Fitting a helical minibinder to an RNase A-like domain

A protein surface that mixes nonpolar side chains with charges, amides and exposed backbone poses a double problem: a partner must cover the greasy parts without leaving the polar ones stranded. The target here, an RNase A-like domain-containing protein from Actinomycetes, spreads such a site across strands, loops and helices.

Target sequence: MLAGETPILVHNCNNLAGDVAKFPGQAHALDEHVNVSQQQATALAARKGGPNGVFLDAQTAQQVVDYGLAGNEKRVNTWLRGSERQLTIKGSLGANNPIGWAAHPDGRITPTSNQYTMVLQRQKGHAGGYFVLTAYPR

Starting binder, 70 residues: QSPASLSREIKALRIEANIRSRVFDHALDRFQNAERSGRDSASARRRAKRAMFDYERVLERLERALRRAQ

Predicted starting complex, target first:
């Protein structure tokens, strides 16, 4: 992430809060998978009939997305040269680091694994050519 | 490991899992409250991460014991 010489020109850096601000109603990682209460996450889990993963905090979510983007740079670049609207990246952190929790339809809260999913959405004109549509721990 | 010994292990792990679940729920609540208040959340964050790790480890041990009992 940023620390430039001029106004922050951070090409290829992702900013989850920025994506949500610029693409409201589309980018939803923060609304569903970061800044949600246990009660809100349980309601989301109930609606979809399965667990709703939540990163521990925004710092964790950003670190995981940064990790996933760094490890998949070639795949992202190849995708950007194609025409598919979305790219789904699944992966794991290398260490047994707790990254989040999951709410379940029955109200239970459990830790997630070290696995994550993130979805990139192609966006012409945006820095890097995409924004992060969603990301969550699994 | 004997069937009786495995059964005792599973029972002990279920008891510990219940304890860890409550510790984790409280630690997570405290962290989220600290974040909302804008005050010292670093200590609450570390405690939540520890509680999360401890609970996950107990759940892993329980899952392995249950698979051995199948």
């Amino acid at each position: 992430m940023l620390a430039g010489e001029t106004p922050i020109l951070v090409h290829n850096c992702n900013n989850l809060a920025g994506d949500v601000a610029k693409f409201p109603g589309q980018a939803h990682a923060l609304d569903e998978h970061v800044n949600v209460s246990q009660q809100q996450a349980t309601a989301l889990a109930a609606r979809k009939g399965g667990p709703n993963g939540v990163f521990l905090d925004a710092q964790t979510a950003q670190q995981v997305v940064d990790y996933g983007l760094a490890g998949n740079e070639k795949r992202v670049n190849t995708w950007l040269r194609g025409s598919e609207r979305q790219l789904t990246i699944k992966g794991s952190l290398g260490a047994n680091n707790p990254i989040g929790w999951a709410a379940h339809p029955d109200g239970r809260i459990t830790p997630t694994s070290n696995q994550y999913t993130m979805v990139l959405q192609r966006q012409k004109g945006h820095a890097g050519g995409y924004f992060v549509l969603t990301a969550y721990p699994r | 490991q004997s069937p009786a010994s495995l059964s005792r292990e599973i029972k002990a792990l279920r008891i510990e899992a219940n304890i860890r679940s409550r510790v984790f729920d409280h630690a997570l609540d405290r962290f989220q409250n600290a974040e909302r208040s804008g005050r010292d959340s670093a200590s609450a964050r570390r405690r939540a991460k520890r509680a999360m790790f401890d609970y996950e480890r107990v759940l892993e041990r329980l899952e392995r014991a249950l698979r051995r009992a199948q």

Every structure and binding outcome described here is predicted, not measured.

Two binder helices meet the site. The first brings F24, L28 and F31 against target residues including W101, I109 and L56. The second reaches from target D57 to P111. Each trial mutates the template, meaning the best design so far.

The first trial is L28V/F53H. Binder L28 rests on target Q38 and W101, while F53 only grazes target N96 and P98. The variant is predicted to engage the target far less strongly than the template does. No reliable complex emerges. Valine may be too short to reach W101, though the histidine could also contribute.

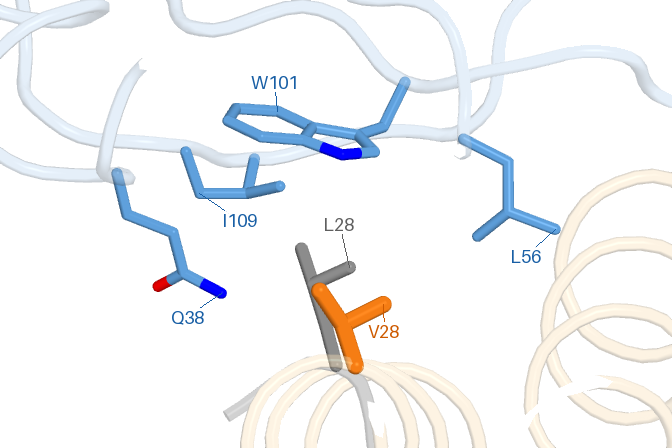
L28V near target Q38, L56, W101 and I109, with the old side chain gray, the new one orange and target residues blue. The close-ups each come from a single predicted structure, whose polar contacts are dashed; some don't hold up in repeat predictions, and the text doesn't count them.

F31M/Y55V replaces two aromatics, F31 lying against target L56 and D57, and Y55 against target T110 and P111. Relative to the template, it is expected to bind far worse. Its placement becomes uncertain, plausibly because broad packing surfaces are lost, but neither mutation can be singled out.

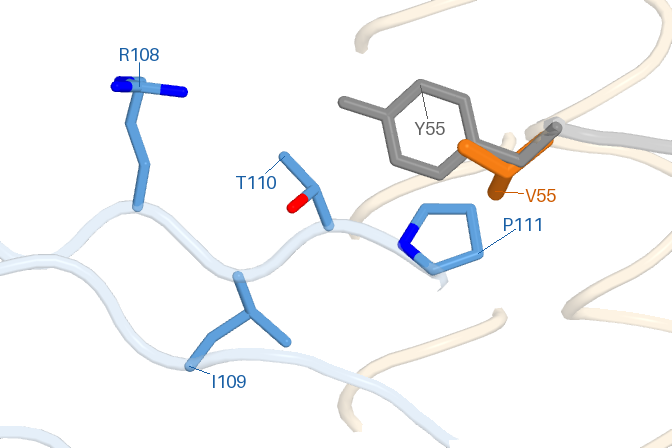
Y55V beside target R108, I109, T110 and P111.

F53L alters just the light contact with target N96 and P98. Predicted binding is about preserved, and the template stays. Leucine brushes N96, to which binder R57 gains a hydrogen bond. The ring seems dispensable here.

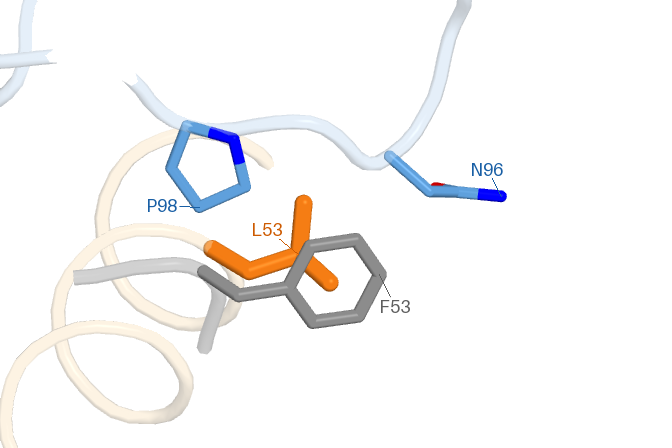
F53L beside target N96 and P98.

L28H changes only the leucine on target Q38 and W101. With it installed, the design is expected to prove a far inferior binder. It finds no dependable pose, suggesting that a polar ring cannot replace aliphatic packing against the tryptophan.

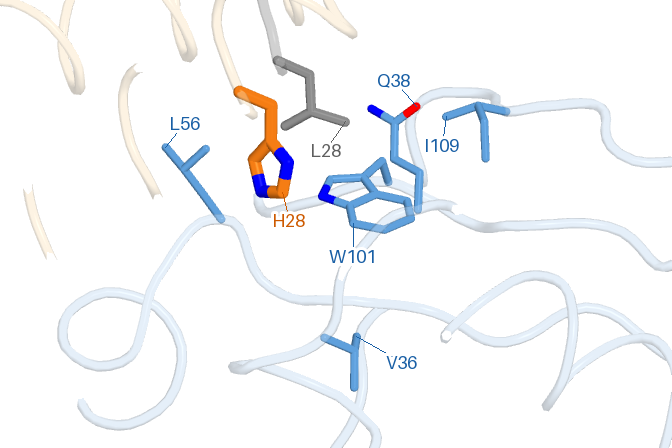
L28H among target V36, Q38, L56, W101 and I109.

L28Y/F53L puts tyrosine at that same contact and leucine at the edge near target N96. In this variant, the modelled interaction is greatly weakened, with no well-defined complex. Since F53L alone is tolerated, the tyrosine is the likely cause, perhaps through its bulk.

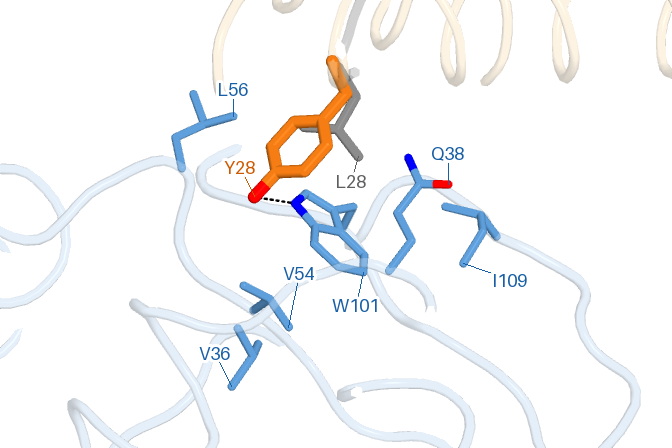
L28Y among target Q38, V54, L56, W101 and I109.

K49R exchanges a lysine that leans on target L56. With it, the binder is predicted to hold about as tightly, and the template is unchanged. Arginine keeps that contact and hydrogen-bonds to target N97, a bond that may merely replace one with water.

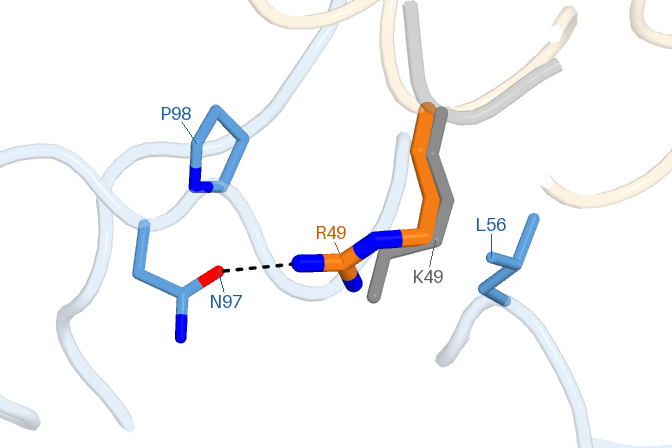
K49R near target L56, N97 and P98.

S21E/K49V changes that lysine along with a serine that has no steady partner. The variant is predicted to engage the target more strongly, and becomes the template. E21 forms a salt bridge with target R108, both E21 and binder Y55 hydrogen-bond to the target's I109 backbone, and V49 scarcely reaches target L56. The new polar links may explain the gain, although neither mutation is tested alone.

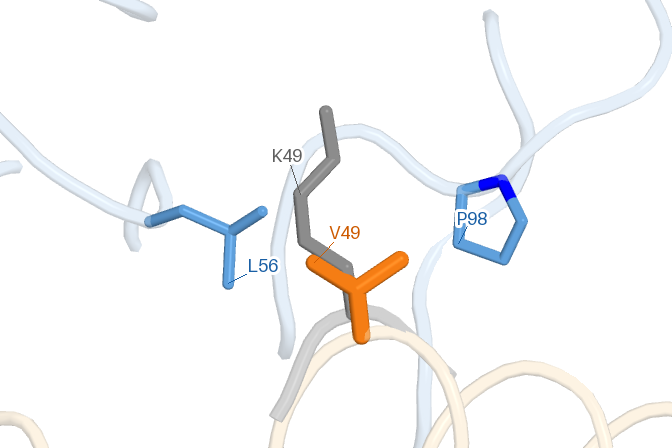
K49V near target L56 and P98.

E21L/L59A removes that glutamate and shortens a leucine now skimming target T110 and P111. Relative to the template, it is expected to bind about the same, and is not kept. L21 settles on T110, A59 has no steady contact, and binder F24 shifts from target I109 to T110 and P111. Nonpolar packing may compensate for the lost salt bridge.

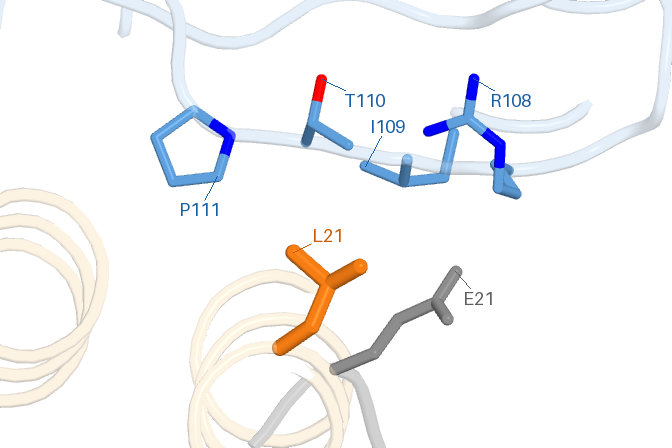
E21L beside target R108, I109, T110 and P111.

R45V replaces an arginine that pairs with target D57 and hydrogen-bonds to target T60. Computed binding is severely impaired, and the binder cannot be placed with confidence. A short, neutral valine can supply neither interaction, which probably explains the loss.

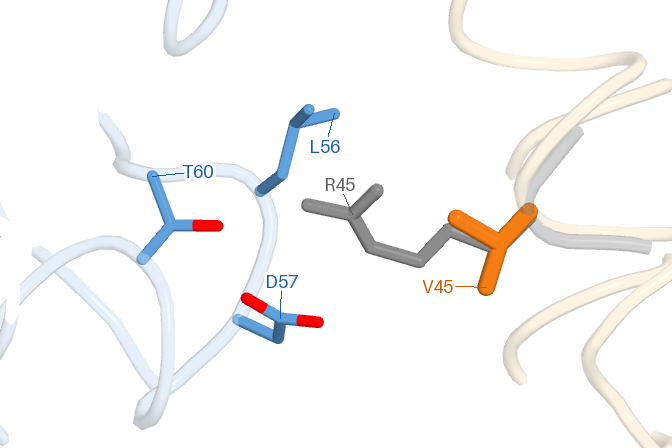
R45V, laid onto the template's pose, near target L56, D57 and T60.

E56Y changes a glutamate lying against target P98 and P111. With it installed, the design is predicted to be a far superior binder, and becomes the template. Tyrosine contacts both prolines plus target N96 and S113, and hydrogen-bonds to N96. Binder R57 also gains hydrogen bonds to target N97 and the N96 backbone. Aromatic faces pack well on proline, so a ring with a polar tip plausibly suits both aspects of this patch.

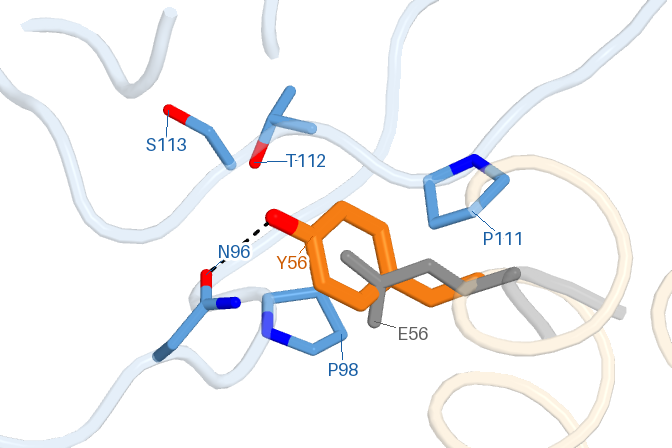
E56Y among target N96, P98, P111, T112 and S113.

In D25S/Y55F, the aspartate being replaced bonds to target Q38 only through its backbone, and the tyrosine covers target T110 and P111. The modelled interaction is strengthened, and both mutations enter the template. S25 adds a side-chain hydrogen bond to Q38, F55 extends its packing to target I109, and binder N18 bonds to target R108. Either mutation could be responsible.

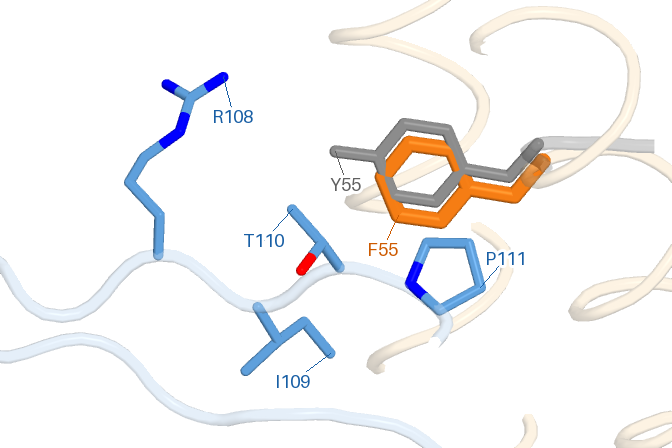
Y55F beside target R108, I109, T110 and P111.

E35K reverses a negative charge close to the target's likewise negative D57. With it, the binder is predicted to hold less tightly. K35 bonds to the backbone of target L56 without forming a salt bridge, while binder N18 loses target R108 and E21 loses target I109. These distant losses may outweigh any relief of repulsion.

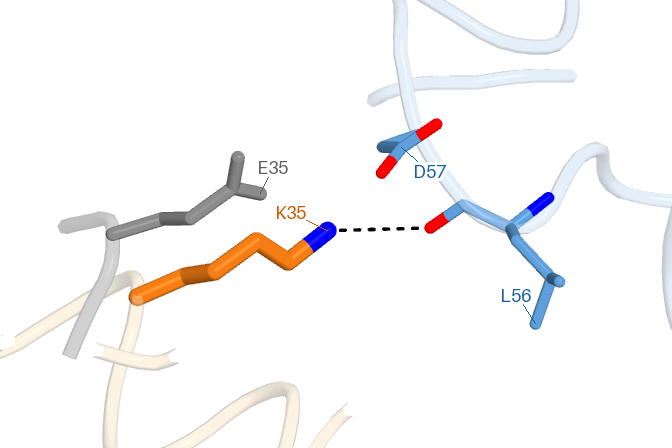
E35K near target L56 and D57.

F53Q/E63D alters a ring now resting on target N97 and P98, and a glutamate with no lasting contact. The variant is predicted to engage about as strongly as the template, which stays. Q53 still meets P98 and D63 remains free, again suggesting that position 53 is permissive.

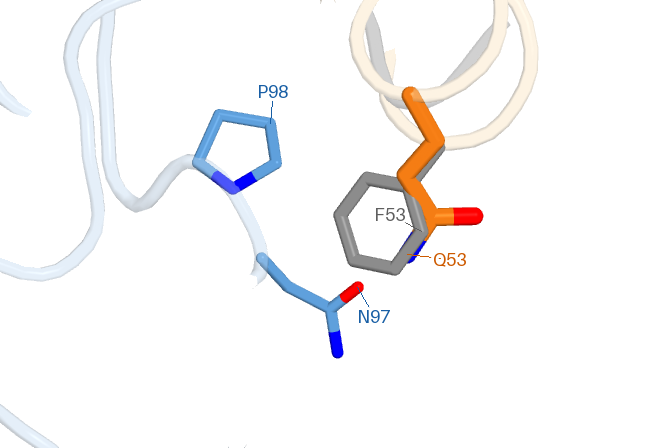
F53Q beside target N97 and P98.

E21S/Y56K replaces both the partner of target R108 and the tyrosine spanning target P98 and P111. Relative to the template, it is expected to bind worse. S21 just grazes target I109, K56 retains only P111, and binder R57 and E60 lose their hydrogen bonds to the target's N96 loop. Losing tyrosine is the likelier cause, given its earlier effect alone.

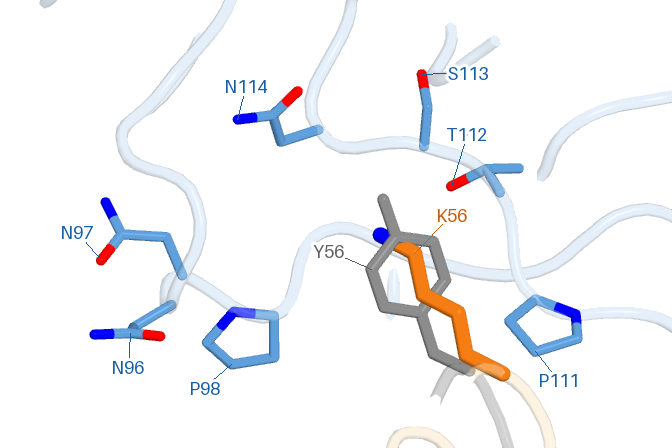
Y56K among target N96, N97, P98, P111 and S113.

A48Q/F53Y enlarges an alanine with no regular contact and adds a hydroxyl to the ring on target N97 and P98. Predicted binding is greatly impaired. Yet Q48 reaches target L56 and Y53 keeps both partners, so the contacts do not explain the result.

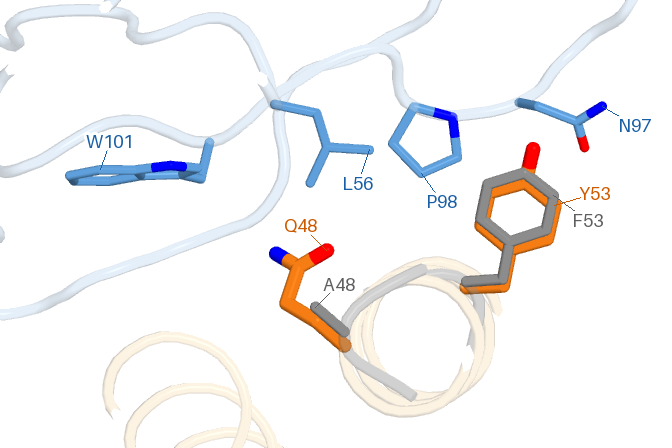
A48Q and F53Y near target L56, N97, P98 and W101.

E21V/R57E changes the glutamate linked to target R108 and I109 and the arginine bonded to target N96 and N97. With both installed, the design is expected to be an inferior binder. V21 lies on target T110, and E57 has no stable partner. Because a variant with nonpolar L21 is tolerated, the loss of R57 may matter more, though it is not isolated.

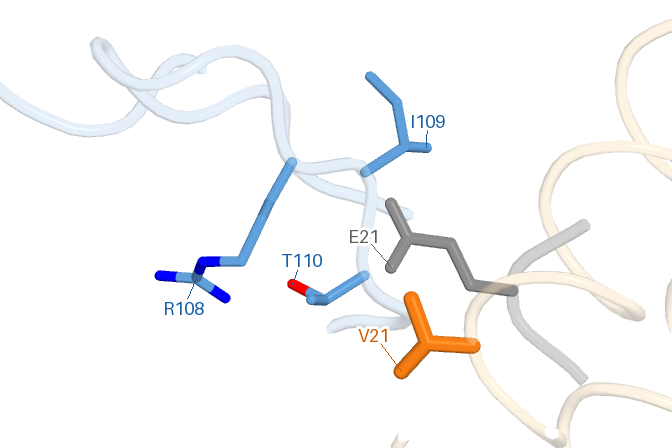
E21V beside target R108, I109 and T110.

L28D/D29S replaces the leucine on target Q38 and W101 and an aspartate that hardly meets Q38. In this variant, the computed interaction is sharply weakened, and no convincing pose remains. Burying a carboxylate against tryptophan is probably costly, in keeping with the other replacements of L28.

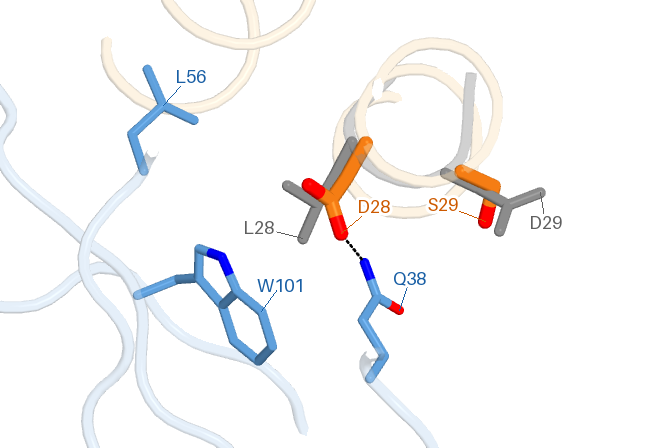
L28D and D29S near target Q38, L56 and W101.

R45K/F55W exchanges the arginine at target L56, D57 and T60 and the ring covering target I109 through P111. With these, the binder is predicted to hold about as tightly, and the template stands. K45 keeps the D57 salt bridge and bonds to target Q59, while W55 covers the same stretch as before. Conserving charge and aromatic character appears sufficient.

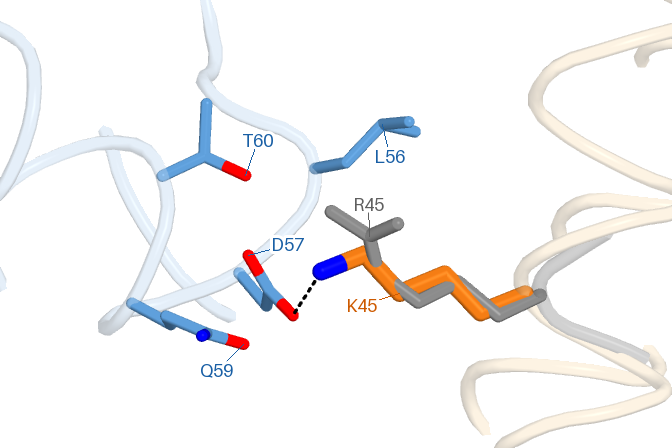
R45K near target L56, D57, Q59 and T60.

The best design overall carries S21E/D25S/K49V/Y55F/E56Y. Its interface is modelled with confidence, and it is predicted to bind far better than the starting binder.

Final sequence: QSPASLSREIKALRIEANIRERVFSHALDRFQNAERSGRDSASARRRAVRAMFDFYRVLERLERALRRAQ

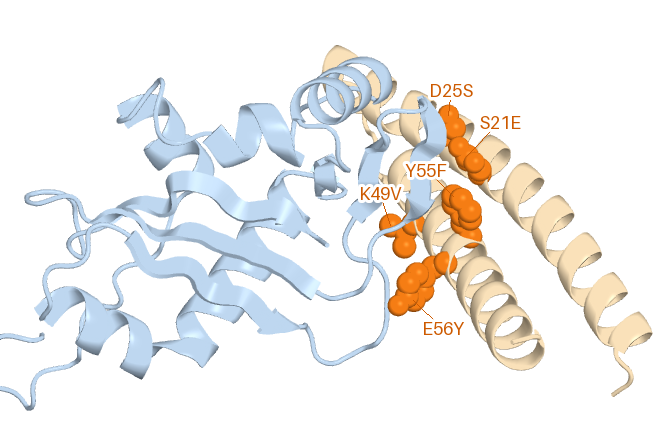
The final complex, with the target pale blue, the binder pale orange and side chains that differ from the start as orange spheres.

The predictions most clearly favor three features in a binder: leucine at 28 against target Q38 and W101, a long positive side chain at 45 facing target D57, and tyrosine at 56 across target P98 and P111, with a hydrogen bond to N96. Paired mutations give weaker support for aromatic rings at binder positions 31 and 55, serine at 25 beside target Q38, and arginine at 57 along the target's N96 loop. Position 21 is well served by glutamate facing target R108, although leucine is tolerated alongside L59A, and position 53 accepts leucine or glutamine.

The predictions disfavor shorter, polar or bulky replacements for binder L28, valine at 45, lysine at 35 and the A48Q/F53Y pair. An added hydrogen bond or a relieved charge clash need not improve computed binding. The favored designs cover the target's tryptophan and prolines while keeping the surrounding polar links intact.